# Nanobody mutants against a sugar hydrolase

The target was a sugar hydrolase from Actinomycetes.

Target sequence: MLTSPARHVVAAALALASLGATSTPSAASHAQPRAVLAADGLPSAQDLLDAAQSCRRVSHGTFRASLPGHADVPVCRAGNAYVWRSSMSIDCDGRTAAQCSRSTDGDAFAPETAVDQSDGRPFNAATTPYVVLPRPDNPTWSYRDAGISPGDVAAVIYNGHVEYAVFADVGPRQQIGEASYATAAALGIDPDPSNGGTRGDVTYVLFPHTRPNPVESHYQAVQRGRAAAALLVSR

Starting nanobody sequence: EVQLVESGGGLVQPGGSLTLSCAASGFTFSITRMAWYRQAPGKKRELVAYITRSGVTDYMKSVKGRFTISRDNAKNSVYLQMNSLRAEDTAVYYCAAKVPFTVESYWGQGTLVTVSS

Folding the sequences together gives this model.
Amino acid sequence: MLTSPARHVVAAALALASLGATSTPSAASHAQPRAVLAADGLPSAQDLLDAAQSCRRVSHGTFRASLPGHADVPVCRAGNAYVWRSSMSIDCDGRTAAQCSRSTDGDAFAPETAVDQSDGRPFNAATTPYVVLPRPDNPTWSYRDAGISPGDVAAVIYNGHVEYAVFADVGPRQQIGEASYATAAALGIDPDPSNGGTRGDVTYVLFPHTRPNPVESHYQAVQRGRAAAALLVSR
Amino acid sequence: EVQLVESGGGLVQPGGSLTLSCAASGFTFSITRMAWYRQAPGKKRELVAYITRSGVTDYMKSVKGRFTISRDNAKNSVYLQMNSLRAEDTAVYYCAAKVPFTVESYWGQGTLVTVSS
């Protein structure tokens, strides 16, 4: 009474072995370089772009990338993050520096940022990467309603590069796609406040509850942003 | 309730001096950035000077060397000493407070400074 279910299973296992399917599935891992994380465990620009593609629109309508311009920038949600793809207009507001002053930005220069550093001084747009959000009393999407707090970190992706930038300033109700001089410079975007910036292909991924301590610490912004980005990529 | 009450405005001749005061209540004054703004008729409001919780100050270029911002945490008060006043200093001056980690400011009612011969 020895029916060999193992022989039938072995014959089925022989069929599995003869399929060579094991050699073919290796192409999927070969086709996914940096599929989860880079070699050092850090999210690549492409990993973040891929993770951000599957996002649900949460804005009521769209923002403008620039003023004037078409209102064609929605905000969407991917995991816990908020995502938009826009231009970059250069924000040079805050402390006076050689690169950011009334002489470089004219009457558009404001000597303060909406969010202060932990010591109460404005941010320095020339040295600190920061992003700008629309005034929260707009009809389209409010960072306040989204549970985003001053100092929360965004990953900013352009041309295969990632920079981490804090939410430190507030701009027009109808525009999303502004960032500091330092953010642009770090991404290889012309940071000139009058003539710089880029017209498109900038992806912003904003992570709730990522404010650095102190808020002006770029090192901590990168650490907290990378951790949130890794969670987003791995979901 | 947050309150900021300015005083010390008035009419003064060019070259003259005034001291503005702002009494604050309804928030933790000692940790709050305090500032003076001004608004001339037909112009937008502009930052004149600020003082941080630790006493670091900064000034708009046109008033640097003439104006001094100071604070007294025991009295919950901020001051603007204005010397060598000029006609272009004529404006309504506002006391403002920015609580840490916010984007909103609290404002006083303003006090008028008129510099005229």
């Amino acid at each position: 009474m020895l029916t060999s279910p193992a022989r039938h299973v072995v014959a089925a296992a022989l069929a599995l072995a003869s399929l060579g399917a094991t050699s073919t599935p290796s192409a999927a891992s070969h086709a996914q370089p940096r599929a989860v994380l880079a070699a050092d465990g850090l999210p690549s620009a492409q990993d973040l772009l891929d993770a951000a593609q599957s996002c649900r629109r949460v804005s009521h309508g769209t923002f403008r990338a620039s003023l004037p311009g078409h209102a064609d920038v929605p905000v969407c949600r991917a995991g816990n993050a908020y995502v938009w793809r826009s231009s970059m207009s250069i924000d040079c507001d805050g402390r006076t520096a050689a690169q950011c002053s009334r002489s470089t930005d004219g009457d558009a220069f404001a000597p303060e940022t909406a969010v202060d550093q932990s010591d109460g001084r404005p941010f320095n747009a020339a040295t600190t990467p920061y992003v700008v959000l629309p005034r929260p009393d707009n009809p389209t999407w409010s960072y306040r309603d989204a549970g985003i707090s001053p100092g929360d970190v965004a990953a900013v992706i352009y041309n295969g590069h990632v920079e981490y930038a804090v939410f430190a300033d507030v701009g027009p109700r109808q525009q999303i796609g502004e960032a500091s001089y330092a953010t642009a410079a770090a991404l290889g975007i012309d940071p000139d406040p009058s003539n710089g910036g880029t017209r498109g292909d900038v992806t912003y991924v904003l992570f709730p509850h990522t404010r650095p301590n102190p808020v002006e610490s770029h090192y901590q912004a990168v650490q907290r942003g990378r951790a949130a980005a890794a969670l987003l990529v791995s979901r | 309730e947050v309150q900021l009450v300015e005083s010390g405005g008035g009419l003064v001749q060019p070259g003259g001096s005034l001291t503005l005061s702002c009494a604050a209540s309804g928030f933790t004054f000692s940790i709050t950035r305090m500032a003076w703004y001004r608004q001339a008729p037909g112009k937008k409001r502009e930052l004149v000077a600020y003082i941080t919780r630790s006493g670091v100050t900064d000034y708009m270029k046109s008033v640097k060397g003439r104006f001094t911002i100071s604070r007294d945490n025991a009295k919950n008060s901020v001051y603007l000493q204005m010397n060598s006043l000029r006609a272009e200093d004529t404006a309504v001056y506002y006391c403002a407070a920015k609580v840490p980690f916010t984007v909103e400011s609290y404002w006083g009612q303003g006090t008028l400074v008129t510099v005229s011969s």

All structures and binding changes were computed by a model that assessed predicted interfaces; none was measured.

## Mutant 1: V103I and E104D

In the starting binder, the first baseline, CDR3 residue Val103 rested against target Ala114 and Pro150, while Glu104 formed a salt bridge with target Arg144. Predicted binding was essentially unchanged by the replacements, which were not kept. Ile103 exchanged target Pro150 for Pro136 and Asp104 preserved the bridge, suggesting that similar chemistry was tolerated.

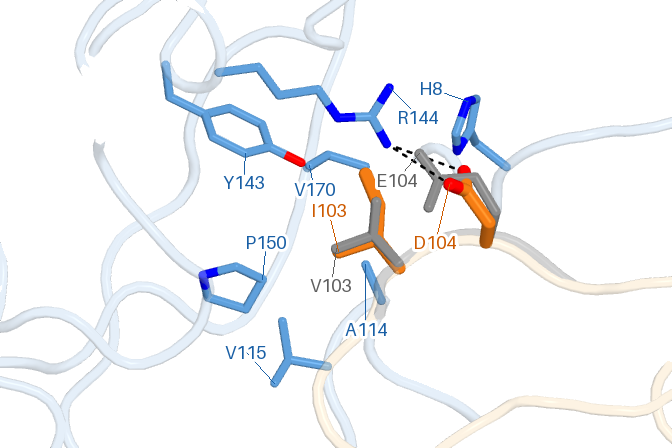
V103I and E104D near target Ala114, Arg144 and Pro150, with old side chains gray, new ones orange and target residues blue. Only one of the repeated predictions is pictured each time, with dashes for its possible hydrogen bonds; the discussion ignores those that don't recur across predictions.

## Mutant 2: R33G, Y50E and F101V

Binder Arg33, in CDR1, formed salt bridges with target Glu112 and Asp116. CDR2's Tyr50 lay against target Arg121 and Pro122, and CDR3's Phe101 against target Arg211 and Val215. This mutant ranked far below the baseline. It could not be placed reliably; lost charge pairing and aromatic packing were both plausible causes.

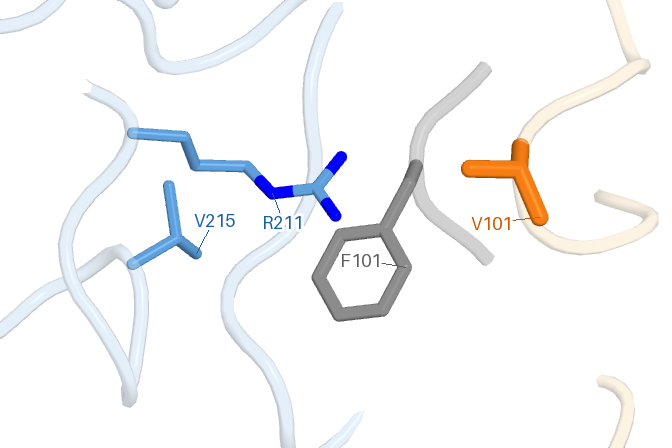
F101V overlaid on the earlier pose, beside target Arg211 and Val215.

## Mutant 3: T52N, F101Y and V103W

CDR2's Thr52 touched target Asp119, Gly120 and Arg121, while binder Phe101 and Val103 met the target around Val215 and Ala114, respectively. Predicted binding was greatly reduced. No dependable pose emerged. The bulky tryptophan may have crowded the interface, but its effect was not isolated.

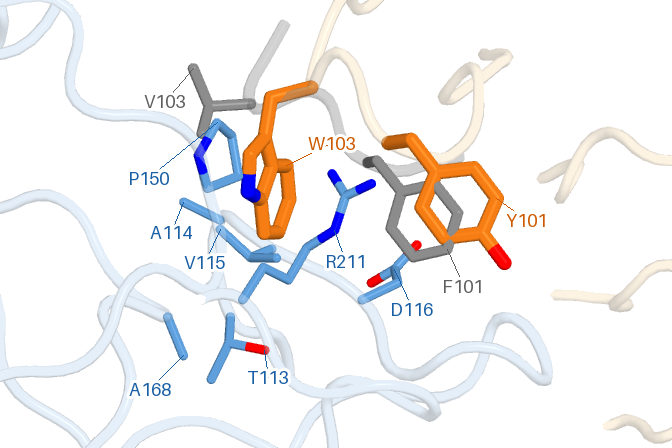
V103W and F101Y on the earlier pose, near target Ala114, Pro150 and Arg211.

## Mutant 4: F101N, T102D and V103I

Between the binder's packing residues Phe101 and Val103, Thr102 only grazed target Ala114, Val115 and Pro150. Replacing all three gave a much lower rank. The binding geometry was uncertain, though asparagine and aspartate may have suited these largely nonpolar contacts poorly.

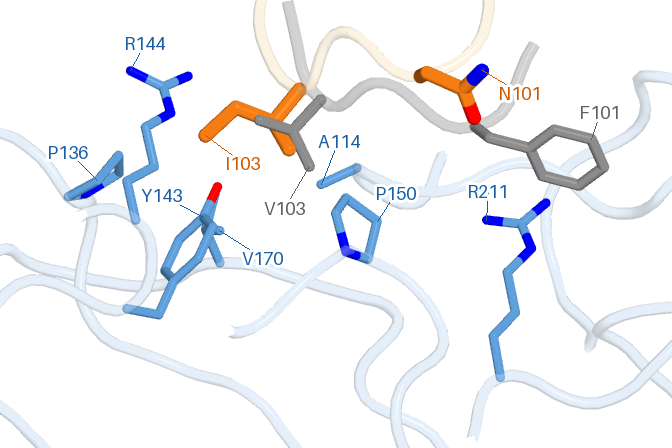
V103I and F101N with target Ala114, Pro136, Pro150 and Arg211.

## Mutant 5: V56I, F101L and E104D

CDR2's Val56 contacted target Arg121. In CDR3, Phe101 met target Arg211 and Val215, and Glu104 paired with target Arg144. Predicted binding improved, and this mutant became the baseline. Each new residue kept its predecessor's partners, so the contacts did not explain the gain or single out a replacement.

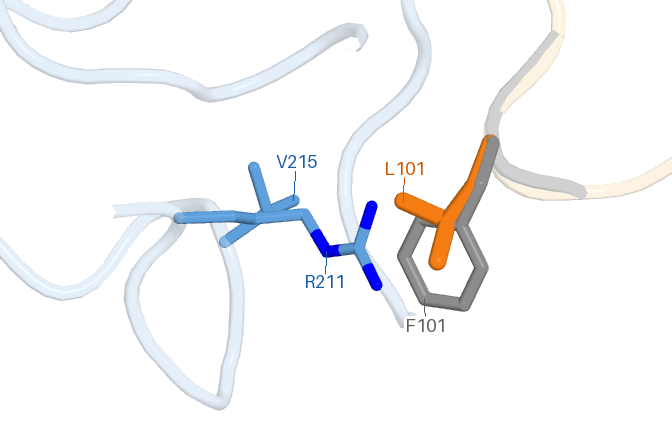
F101L beside target Arg211 and Val215.

## Mutant 6: T102L

Binder Thr102 still brushed target Ala114, Val115 and Pro150. With leucine there, the design ranked far lower. Leu102 found no stable partner, and the binder shifted. Its Arg33 and Lys44 gained contacts, but its Leu101 left target Arg211 and Val215, and framework Tyr37 stopped packing against target Glu112. This version of the loop apparently accommodated leucine poorly.

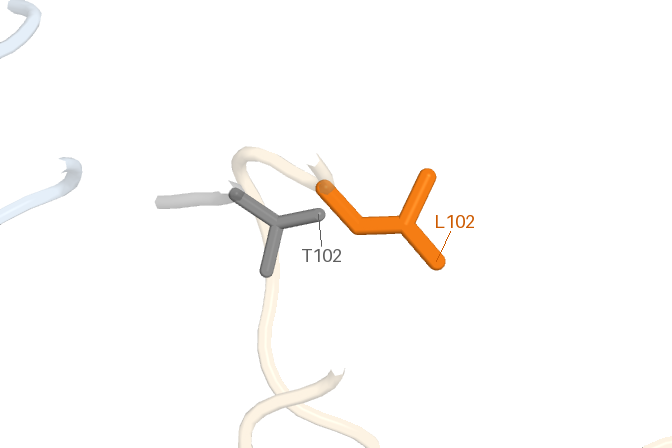
T102L, with the old binder superimposed on the new pose.

## Mutant 7: K98Y

CDR3's Lys98 hydrogen-bonded to the backbone of target Thr113 and Ala114 and formed a salt bridge with target Asp116. The replacement sharply reduced predicted binding. No trustworthy complex resulted, probably because neutral tyrosine could not substitute for a flexible, positively charged hydrogen-bond donor.

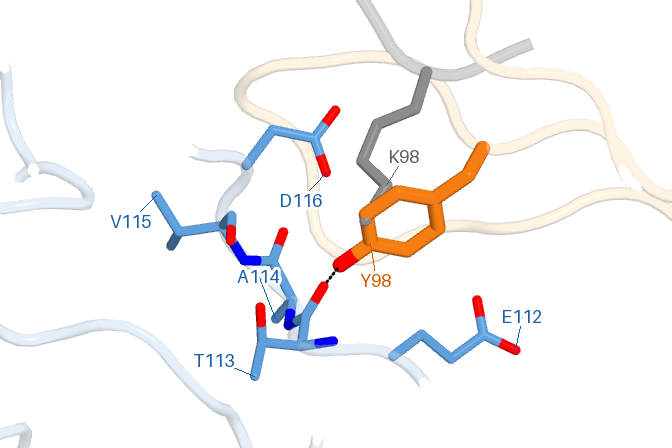
K98Y beside the target stretch from Glu112 to Asp116.

## Mutant 8: T52Q

In this baseline, binder Thr52 sat against target Gly120. The mutant ranked much lower. Its placement was unresolved, but a longer side chain may have lacked room so near the target backbone.

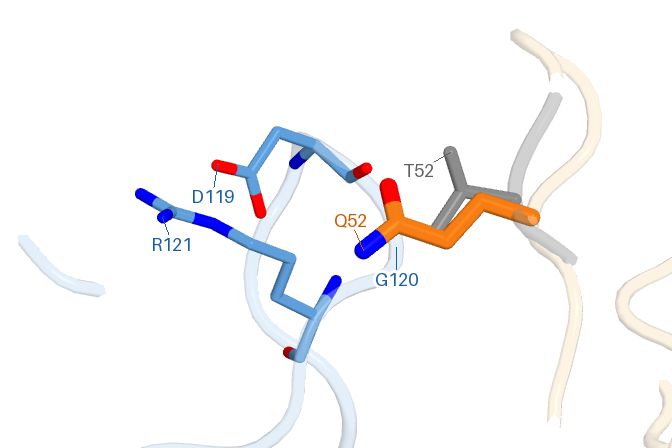
T52Q with target Asp119, Gly120 and Arg121.

## Mutant 9: L101F, T102E and V103P

Binder Leu101 contacted target Arg211 and Val215; its neighbors Val103 and, faintly, Thr102 touched target Ala114 and Pro150. Predicted binding was reduced. In a shifted pose, Phe101 met target Pro150, Glu102 skimmed target Ala114, and Pro103 reached target Val170. Binder Lys98 lost its bonds to target Thr113 and Asp116, which may have outweighed contacts gained elsewhere.

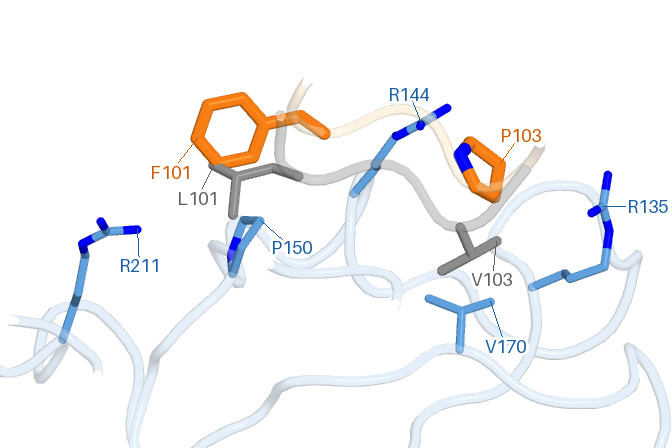
V103P and L101F in the new pose, near target Pro150, Val170 and Arg211.

## Mutant 10: L101Y, T102F and D104R

Within CDR3, Leu101 leaned on target Arg211 and Val215, Thr102 made only glancing contact, and Asp104 paired with target Arg144. The mutant fell far below the baseline. No reliable pose was found. Reversing the charge beside an arginine could have caused repulsion, although the added rings might also have interfered.

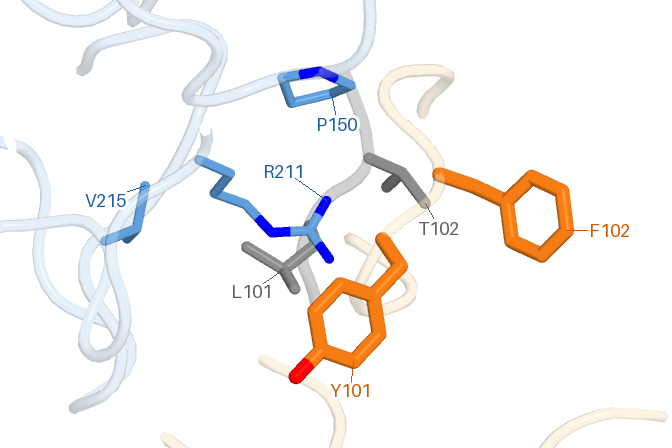
L101Y and T102F on the earlier pose, with target Pro150, Arg211 and Val215.

## Mutant 11: S54G and V103P

CDR2's Ser54 lightly touched target Asp119, and binder Val103 lay against target Ala114 and Pro150. This pair ranked higher and was carried into the baseline.

Gly54 had no lasting contact, while Pro103 stayed against target Ala114. The binder shifted, and its Arg33 gained a hydrogen bond to the target's Gly120 backbone and packing against Pro122. Binder Tyr37 moved from target Glu112 to Pro111, and binder Leu101 lost target Arg211. Proline's rigidity or glycine's flexibility may have favored this arrangement; their effects were not separated.

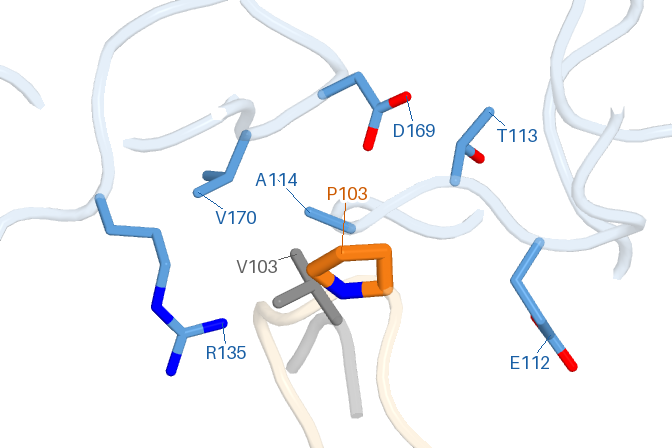
V103P in the new pose, near target Ala114, Arg135 and Val170.

## Mutant 12: T102L

Binder Thr102 now skimmed target Thr113 and Ala114. Leucine improved predicted binding, making this mutant the baseline. Leu102 kept those light contacts and also brushed target Arg135, Pro136 and Val170. The same replacement had ranked far lower in mutant 6, so its value depended on S54G, V103P or both, perhaps because the repositioned loop let leucine reach this patch.

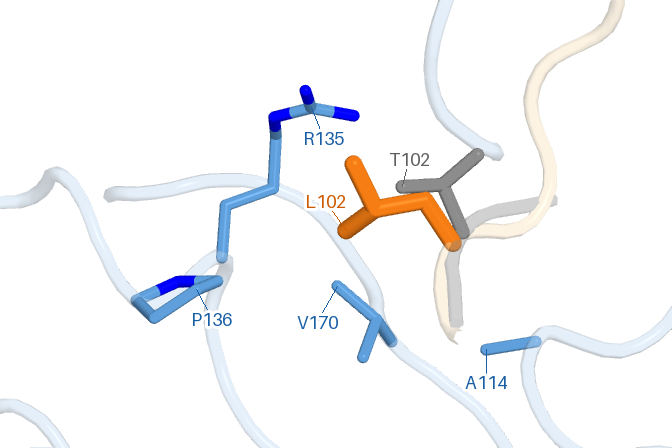
T102L among target Ala114, Arg135, Pro136 and Val170.

## Mutant 13: L102I

Binder Leu102 lay loosely against the target patch around Ala114, Pro136 and Val170. Its isomer ranked far lower. Ile102 held no consistent contact, and binder Lys98 lost its hydrogen bond to target Thr113 and its bridge to Asp116, although binder Tyr37 regained a bond to target Glu112. Branching closer to the backbone may have distorted the loop.

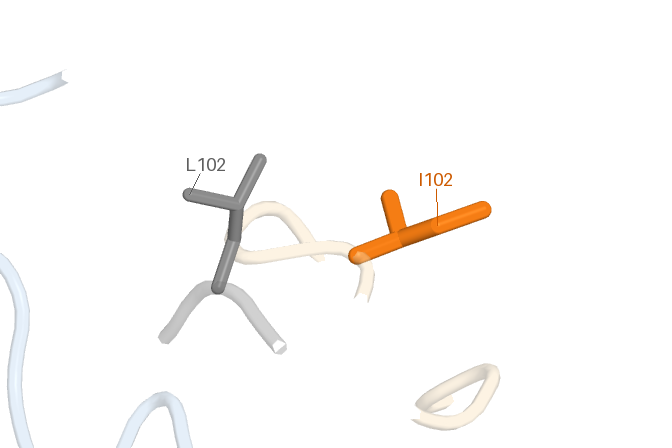
L102I, with the old binder superimposed on the new pose.

## Mutant 14: L101F and S105G

Binder Leu101 now touched target Pro150 and shared a backbone-to-backbone hydrogen bond with target Ala114; CDR3's Ser105 had no regular partner. Predicted binding was strongly reduced. Phe101 kept the packing but lost the bond, while binder Lys98 lost its bond to target Thr113 and binder Pro103 left target Ala114. Either the larger ring or the flexible glycine could have unsettled CDR3.

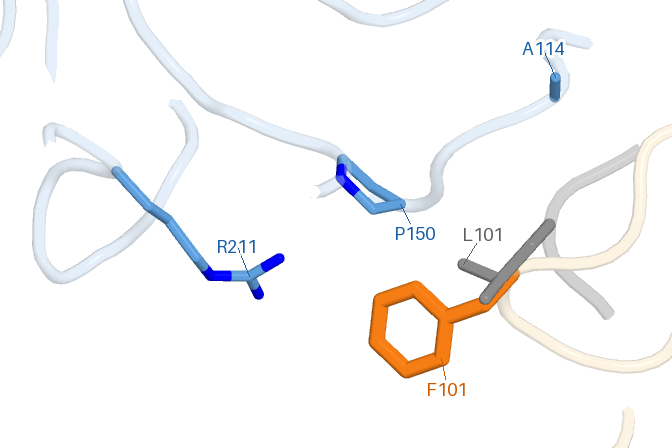
L101F with target Ala114, Pro150 and Arg211.

## Mutant 15: R33G

Binder Arg33 bridged to target Glu112 and Asp116, bonded to the Gly120 backbone and rested on Pro122. Removing its side chain lowered the rank steeply. The model found no convincing pose, consistent with the loss of a charged anchor.

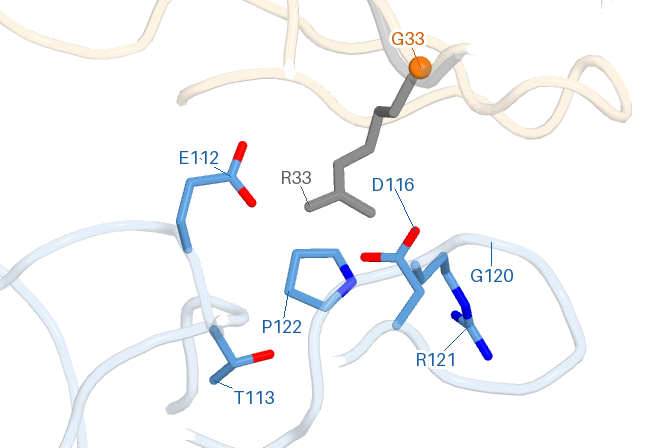
R33G on the earlier pose, with target Glu112, Asp116, Gly120 and Pro122.

## Mutant 16: R33L

Leucine next replaced the same binder arginine, the partner of target Glu112 and Asp116. Predicted binding was again greatly reduced. The pose remained uncertain, and nonpolar bulk seemed no substitute for charge and hydrogen bonding.

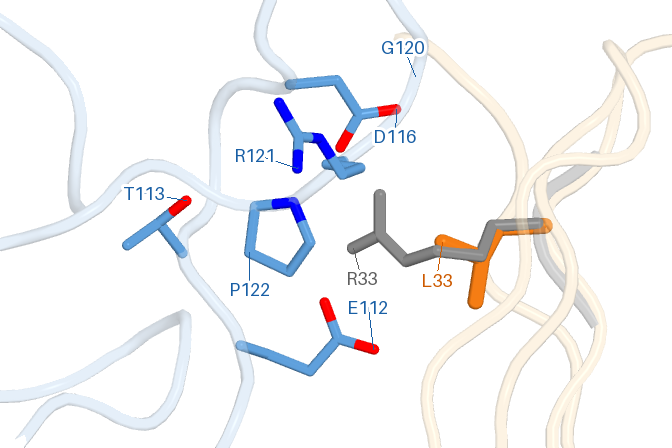
R33L on the earlier pose, near target Glu112, Asp116, Gly120 and Pro122.

## Mutant 17: T52R

Binder Thr52 nestled against target Gly120 and Arg121. This mutant ranked far beneath the baseline. It had no reliable placement. As with glutamine, excess length was a plausible cause, possibly compounded by repulsion from target Arg121.

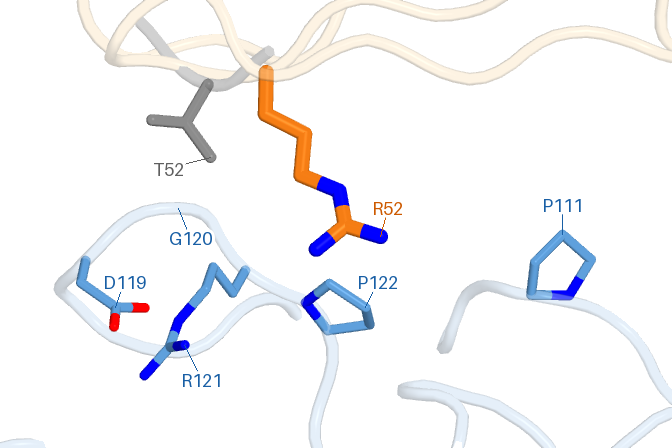
T52R near target Asp119, Gly120 and Arg121.

## The final design: S54G, V56I, F101L, T102L, V103P and E104D

Mutant 12 was the best overall. It ranked far above the start, and its interface was predicted with confidence.

Final sequence: EVQLVESGGGLVQPGGSLTLSCAASGFTFSITRMAWYRQAPGKKRELVAYITRGGITDYMKSVKGRFTISRDNAKNSVYLQMNSLRAEDTAVYYCAAKVPLLPDSYWGQGTLVTVSS

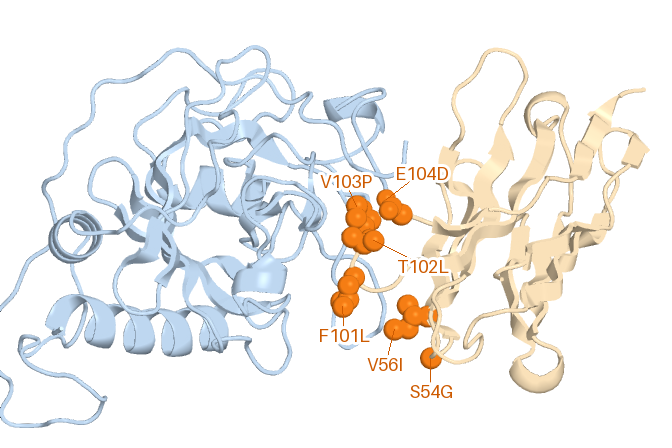
The final complex, with the target pale blue, the binder pale orange and side chains differing from the start as orange spheres.

## What the predictions favored

The predictions favored positive side chains facing the target's acidic Glu112 and Asp116. Binder Arg33 and Lys98 supplied salt bridges and hydrogen bonds to the target backbone, and every neutral replacement tried there ranked far lower.

Along target Asp119 to Pro122, the best binder used aromatic Tyr50, compact Thr52 and aliphatic Ile56; longer side chains at position 52 were disfavored. Framework Tyr37 and Leu47 covered target Pro111, though neither was varied.

In CDR3, the preferred combination was nonpolar Leu101, Leu102 and Pro103 near target Ala114, Pro150 and Val170, followed by acidic Asp104, which finally paired with target Arg135. Leu102 helped only alongside Gly54 and Pro103, and isoleucine could not stand in for it. Rings replacing Leu101 and arginine at position 104 ranked lower, though only tested with other replacements. Overall, the predictions favored loop packing that left the binder's Arg33 and Lys98 interactions intact.